The target was a tetratricopeptide repeat protein from Enterobacteriaceae.

Target sequence: CWTKGTRSVMLDTAVKDCTRAIELSEDTSGPLDSRAMVWFRLGRFEDALADLDAVLAAEPGQAASRFLRAVVLQQLRRDAEAASELKIARRITPSV

Starting nanobody, numbered sequentially like the target: EVQLVESGGGLVQAGGSLRLSCVASGIISDDSFLAWYRQPPGNERDWVATIFGGLIAYADSVKGRFTVSRDNAKNTLYLQMNSLEPEDTATYYCWDFFREIWGQGTLVTVSS

Computed backbone of the complex, before any changes:
Amino acid sequence: CWTKGTRSVMLDTAVKDCTRAIELSEDTSGPLDSRAMVWFRLGRFEDALADLDAVLAAEPGQAASRFLRAVVLQQLRRDAEAASELKIARRITPSV
Amino acid sequence: EVQLVESGGGLVQAGGSLRLSCVASGIISDDSFLAWYRQPPGNERDWVATIFGGLIAYADSVKGRFTVSRDNAKNTLYLQMNSLEPEDTATYYCWDFFREIWGQGTLVTVSS
């Protein structure tokens, strides 16, 4: 579902593929993160936020999801919340 | 297999400027989710800046002095560093959030 999420012409299909991956997976963090990106590209910021909330509930230390959440919050004009996310995200270093 | 290679580091006097480059062996585009991190000597790797689509964000310590930019035609991420301070001394790394790869780093030393 990630590959389709990076191509604008297949975004509707990518949503379906990511939703199915979430339904089939024991670890849903990857598919949820991918679907959040697709929602973001579609301008569906509230849907992106919901998926990112689910990712971060399961993996609070996921830097990519924290930064994406901050971006989504900025698009929703929720700048104080975005700033709080950035403070958390900047303390996270991805694994080497 | 994509690789990231940083360059442009070196020794510079306080108040000076440097521009770092991070060249990817794969495609960099508006959809790329890229960041600069730095590791001061003896310390942990700290976030510096992120560029993602139309979003650019900076750590408070570099805001107003550093500028991140992207040249998609050259598959290159840049960090323009102005008004450098000794506290900016570090190895600077680029990071690709989606590919989950680090560059090898480029050392910046700022002398007083």

All structures and outcomes were computed, and none was confirmed by experiment.

The first candidate combined F52E, L55M and F97L and was predicted to bind more loosely than the template, the starting nanobody. In CDR2, Phe52 had rested against the target's Met37 and Leu68, and Leu55 against its Val71. In CDR3, Phe97 had covered the target's Ala63, Ala64 and Phe67. The candidate could not be placed reliably, so its contacts were unknown. A charge facing nonpolar side chains was a plausible liability, though the three substitutions could not be separated.

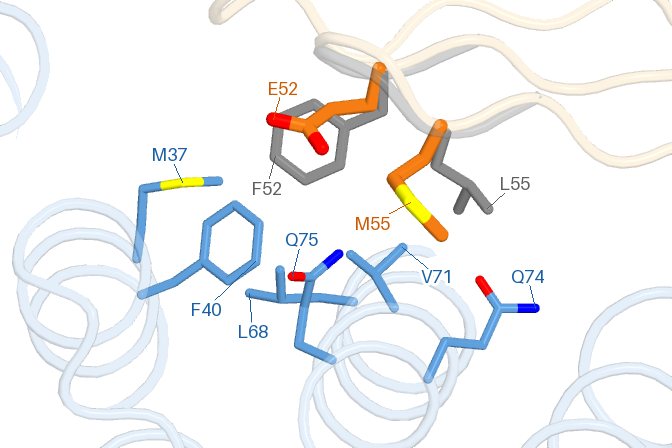
L55M and F52E laid onto the template's pose near target Met37, Leu68 and Val71, with old side chains gray, new ones orange and target residues blue. The close-ups each come from a single predicted structure, whose polar contacts are dashed; only those that persist from model to model count as bonds in the text.

Modeling suggested that, with D31E, A59Q and F97Q, the binder lost affinity. Asp31 in CDR1 had formed a salt bridge with the target's Arg41, and Ala59 in CDR2 had only grazed its Arg90. No dependable complex emerged. Glutamate preserved the charge at 31, whereas glutamine at 97 replaced a ring with a polar amide at a hydrophobic patch, making it the likelier cause.

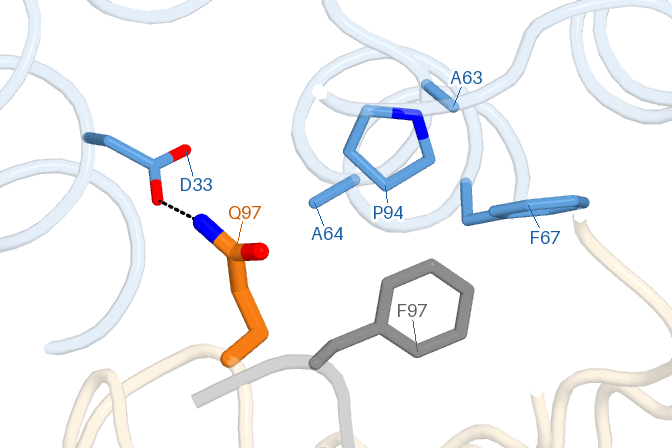
F97Q beside target Ala63, Ala64 and Phe67.

With F52W alone, predicted binding went down. The binder's position became uncertain, leaving no evidence of how the indole met the target's Met37 and Leu68. Tryptophan kept the aromatic character of Phe52, so aromaticity alone was evidently not enough in this template.

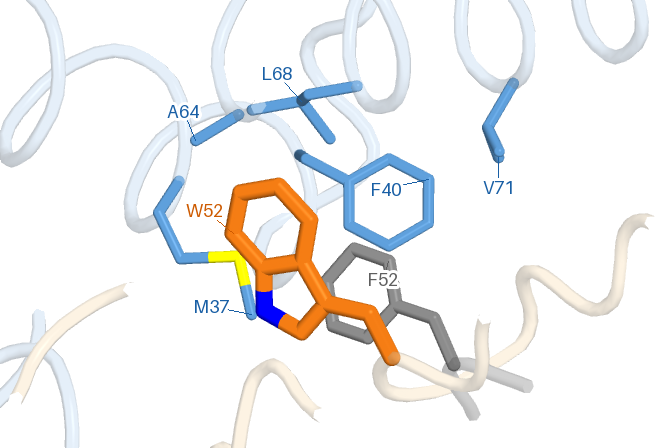
F52W with target Met37, Phe40, Leu68 and Val71.

Together, S29T, G54D and F98Q were about neutral for predicted affinity, and the template was kept. Binder positions 29 in CDR1 and 54 in CDR2 made no consistent target contact before or after. In CDR3, Phe98 had touched the target's Trp2 and Met37, while Gln98 retained only Trp2. That ring's contact with Met37 therefore appeared dispensable, unless the other substitutions compensated.

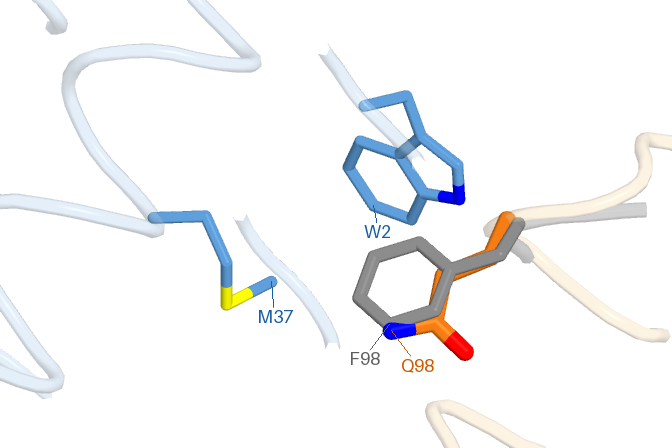
F98Q next to target Trp2 and Met37.

The computed outcome of F52H was a loss of binding, and the model no longer settled on a binding mode. Histidine offered a smaller, more polar ring than phenylalanine, which probably made it a poorer partner for the target's Met37 and Leu68.

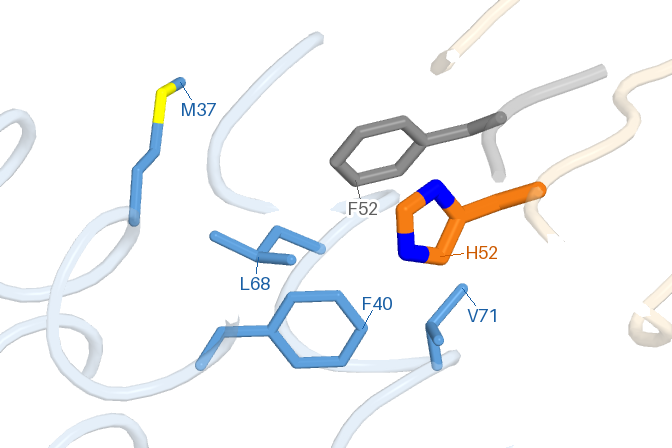
F52H facing target Met37, Phe40, Leu68 and Val71.

The F97V candidate was also predicted to be looser than the template, with no trustworthy arrangement of the two chains. Valine remained hydrophobic, but its short, branched side chain presumably could not span the target's Ala63, Ala64 and Phe67 as Phe97 had.

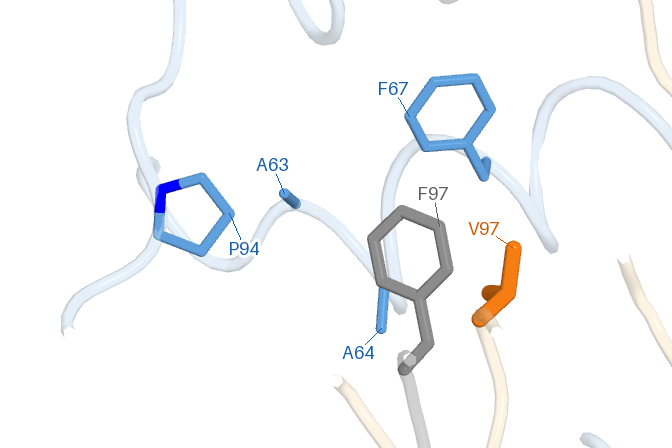
F97V near target Ala63, Ala64, Phe67 and Pro94.

Modeling indicated that affinity fell upon F33N, F52Y and F97W. Phe33 in CDR1 had lain against the target's Ala64 and Phe67, sharing that patch with Phe97. The candidate made position 33 polar, added a hydroxyl at 52 and enlarged the ring at 97. Any of these could have disturbed the nonpolar packing, and the modeled complex was too uncertain to show which.

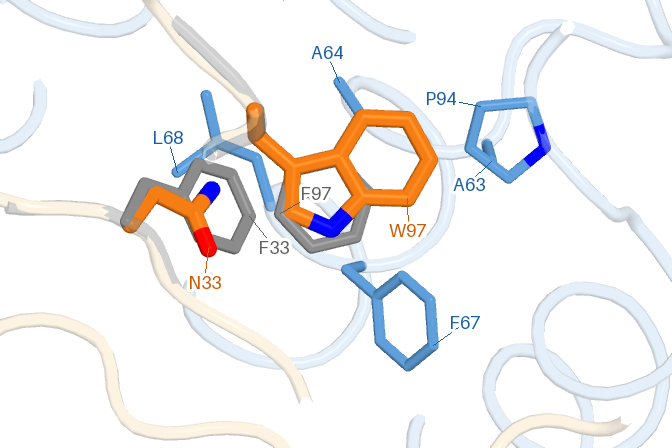
F97W and F33N laid onto the template's pose, near target Ala63, Ala64, Phe67 and Leu68.

Predicted binding dropped with F33A, and the binder could not be positioned with confidence. Trimming the ring to a methyl group likely left the target's Ala64 and Phe67 poorly covered, suggesting that position 33 needed a side chain with more reach.

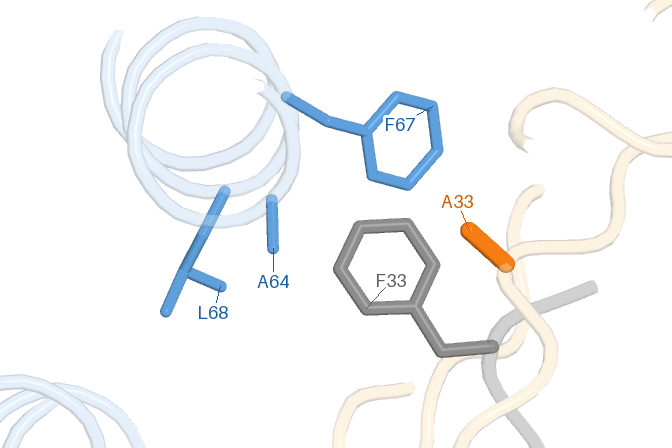
F33A opposite target Ala64, Phe67 and Leu68.

On its own, the F97L substitution reduced computed affinity and gave no reliable complex. It was thus sufficient to account for the direction of the first candidate's result. With both leucine and valine disfavored, the flat aromatic face of Phe97 seemed to matter at the target's Ala63, Ala64 and Phe67, beyond simple hydrophobicity.

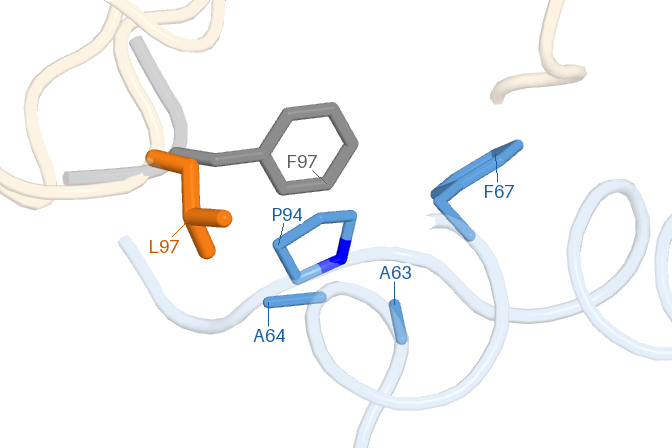
F97L beside target Ala63, Ala64, Phe67 and Pro94.

The outcome of L55H was no real change in predicted binding, so the template stood. His55 touched the target's Val71 just as Leu55 had. This CDR2 position apparently tolerated a more polar side chain, but the imidazole found no additional partner.

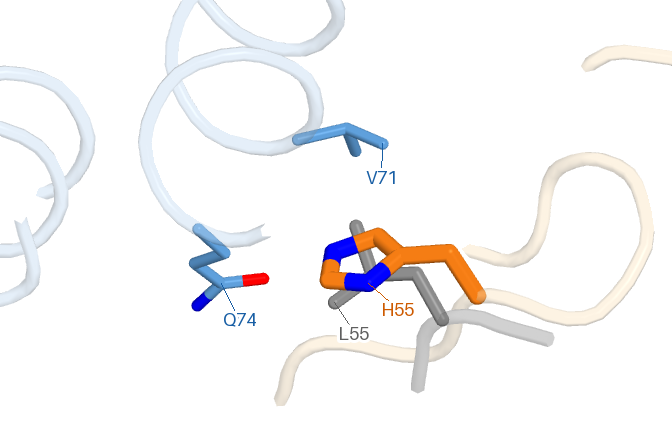
L55H with target Val71 and Gln74.

A candidate carrying F52D, F97L and F98M was predicted to bind less tightly than the template, and its placement was unresolved. It removed the rings that had covered the target's Met37, Leu68, Trp2 and the patch around Phe67. Aspartate was an unlikely match for that nonpolar surface, but F97L was already unfavorable alone, so little could be concluded about the other two substitutions.

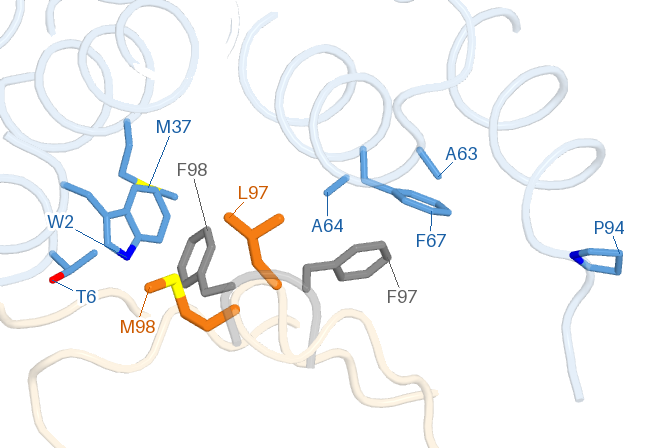
F97L and F98M among target Trp2, Met37, Ala63, Ala64 and Phe67.

Upon D31N, F33Y and F97I, the binder lost affinity in the model, and no well-defined complex remained. Asparagine removed the charge that had paired with the target's Arg41, tyrosine added a hydroxyl near its Ala64 and Phe67, and isoleucine took away the ring at 97. The result agreed with the other aliphatic replacements of Phe97 without isolating any cause.

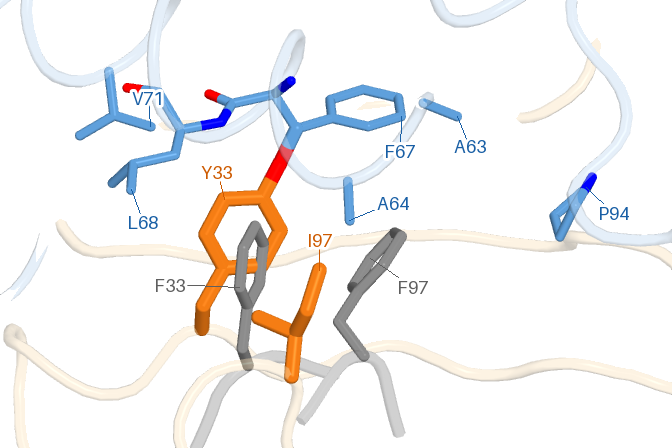
F33Y and F97I near target Ala63, Ala64, Phe67 and Leu68.

For A57Y, W95E and F98L, computed binding went down. Ala57 in CDR2 had just brushed the target's Leu86, and Trp95 in CDR3 had lain against its Pro94. Indole rings pack well on proline, so exchanging one for a carboxylate was a reasonable suspect. With the binder's position in doubt, effects from the bulky Tyr57 or the loss of the Phe98 ring could not be excluded.

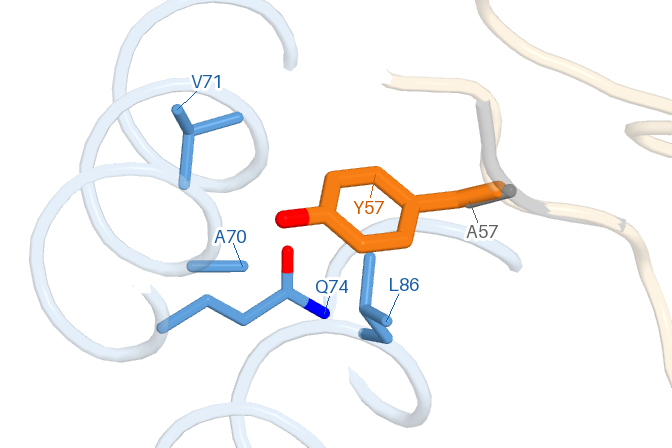
A57Y laid onto the template's pose, near target Ala70, Val71, Gln74 and Leu86.

The F33M substitution enhanced predicted affinity, and this candidate became the template. Met33 kept the contacts with the target's Ala64 and Phe67 and also reached its Leu68. A long, flexible, nonpolar chain probably followed this helical surface better than the rigid ring, while supplying the reach that alanine lacked.

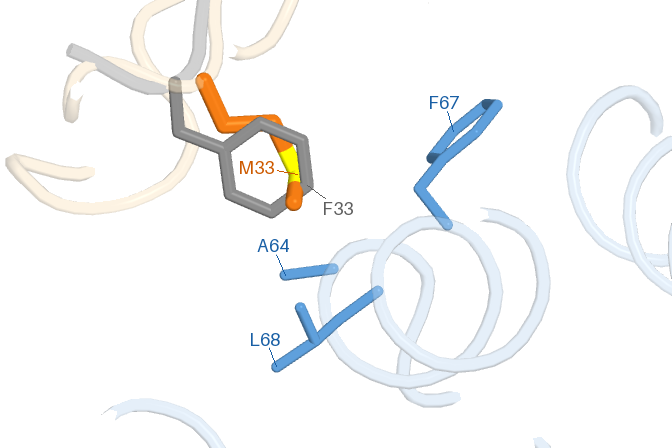
F33M against target Ala64, Phe67 and Leu68.

The modeled outcome of L55F was a gain in binding, and it was carried forward alongside F33M. Where Leu55 had touched only the target's Val71, Phe55 also met Phe67, Gln74 and Leu86. Since histidine had merely matched leucine, the benefit seemed to come from a ring that was both larger and more hydrophobic.

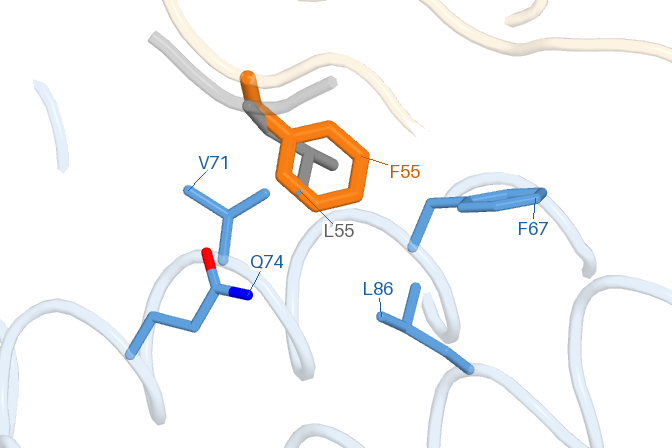
L55F among target Phe67, Val71, Gln74 and Leu86.

The next candidate added F52W, I56P and A57L, all in CDR2. It was predicted to bind more tightly and became the template. Ala57 had lacked a consistent contact in the preceding design, whereas Leu57 lay against the target's Phe67, Ala70, Val71 and Leu86. Trp52 touched the same target residues that Phe52 had by then, Met37, Phe40, Leu68 and Val71, and position 56 stayed out of steady contact.

The surrounding contacts shifted too. The binder's Phe55 left the target's Phe67 and Gln74 and now lay against Phe40, Val71 and Gln75. The binder's Asp31 gained the target's Trp2 and Thr6, while framework Tyr37 lost a hydrogen bond to the backbone of target Ile92 and gained contact with Thr93. Leu57 filling a hydrophobic patch was the most visible explanation, and proline may have stiffened the loop, but neither was tested alone. F52W had been unfavorable in the starting nanobody, so either its effect depended on its neighbors or they outweighed it.

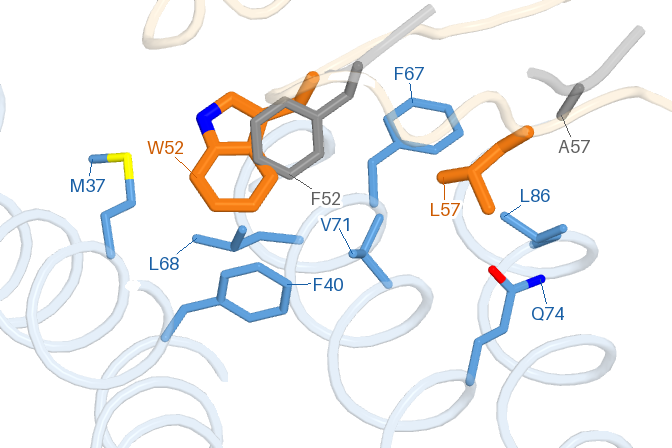
F52W and A57L with target Met37, Phe40, Phe67, Leu68, Val71 and Leu86.

Modeling suggested that, upon T50Y, F55Y and L57I, the binder lost a great deal of affinity, and no credible complex was obtained. Thr50 in CDR2 had sat against the target's Phe67, which the binder's Met33, Trp47, Leu57 and Phe97 also touched, so a tyrosine may have overcrowded the site. The hydroxyl at 55 or the shifted branch at 57 could also have spoiled the fit around the target's Val71.

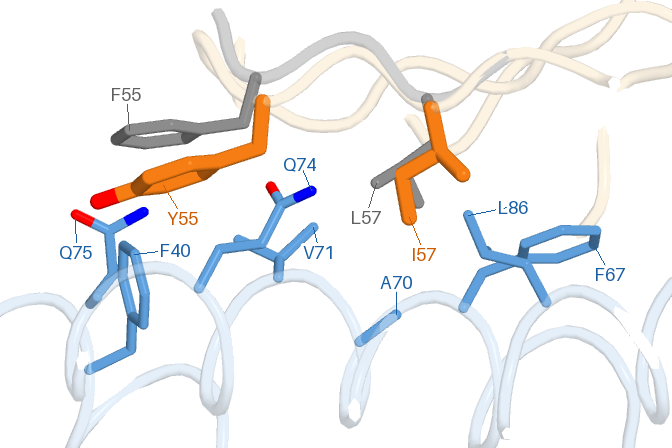
L57I and F55Y laid onto the template's pose, near target Phe40, Phe67, Ala70, Val71 and Leu86.

With M33F, W52F and F55I, predicted binding went down sharply, although the contacts could still be read. Phe33 touched the same target residues as Met33, so contacts alone did not explain any difference there. Phe52 lost the target's Val71 and picked up Trp2, and Ile55 kept Val71 but lost Phe40 and Gln75. The binder's Leu57 also lost target Ala70, and its Tyr37 lost Thr93. Smaller side chains at 52 and 55 plausibly thinned the packing around the target's Val71, though the loss belonged to the three substitutions together.

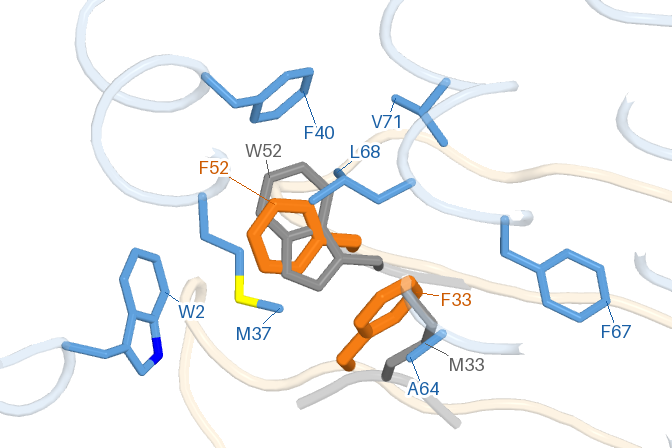
W52F and M33F near target Trp2, Met37, Phe40, Ala64, Phe67 and Leu68.

The Y58H substitution was essentially neutral for predicted affinity and was not adopted. Both tyrosine and histidine at this CDR2 position made only glancing contact with the target's Leu86, which fitted a peripheral role.

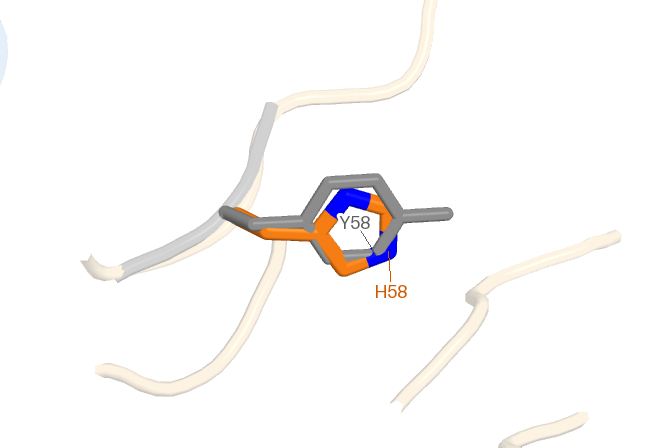
Y58H, with no target residue close enough to be drawn.

The best design overall carried F33M, F52W, L55F, I56P and A57L. It was predicted to bind far better than the starting nanobody, with a confidently modeled interface.

Final sequence: EVQLVESGGGLVQAGGSLRLSCVASGIISDDSMLAWYRQPPGNERDWVATIWGGFPLYADSVKGRFTVSRDNAKNTLYLQMNSLEPEDTATYYCWDFFREIWGQGTLVTVSS

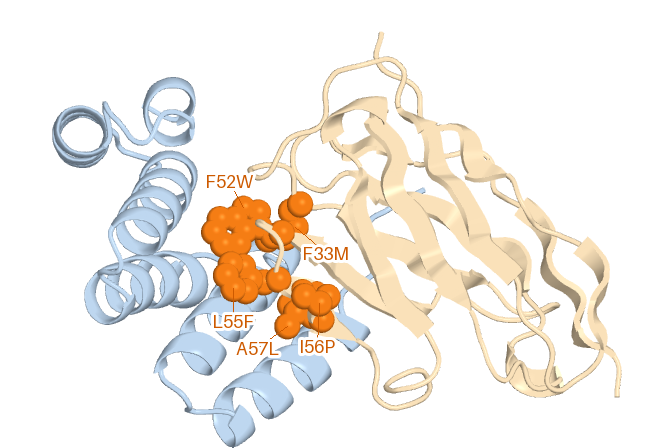
The whole final complex, with the target pale blue, the binder pale orange and side chains that differ from the start as orange spheres.

For this target, the predictions favored broad nonpolar coverage of the helical face around Ala64, Phe67, Leu68 and Val71. On the binder, that meant a flat phenylalanine at 97, a long, flexible methionine at 33 and a large hydrophobic ring at 55. Position 52 suited a hydrophobic aromatic facing the target's Met37, Phe40 and Leu68: phenylalanine in the starting loop, or tryptophan in the company of Met33, Phe55, Pro56 and Leu57. Within that combination, Leu57 extended the coverage to the target's Ala70 and Leu86.

Other contacts framed this core in the final model, although none was tested singly. The binder's Asp31 and Asp46 formed salt bridges with the target's Arg41 and Arg90, respectively, and its Trp47 lay against Phe67, Leu86 and Arg90. The binder's Tyr37, Trp95 and Trp102 gathered around the target's Pro94, while its Arg45 and Trp102 made backbone hydrogen bonds with the same target loop.

The predictions argued against aliphatic replacements at binder position 97, alanine at 33 and histidine at 52. Charges at 52 or 95 and tyrosine at 50 appeared only in unfavorable combinations, so they warranted more tentative caution. The substitutions tried at 58, and jointly at 29, 54 and 98, made little computed difference, marking those positions as the likeliest to tolerate change.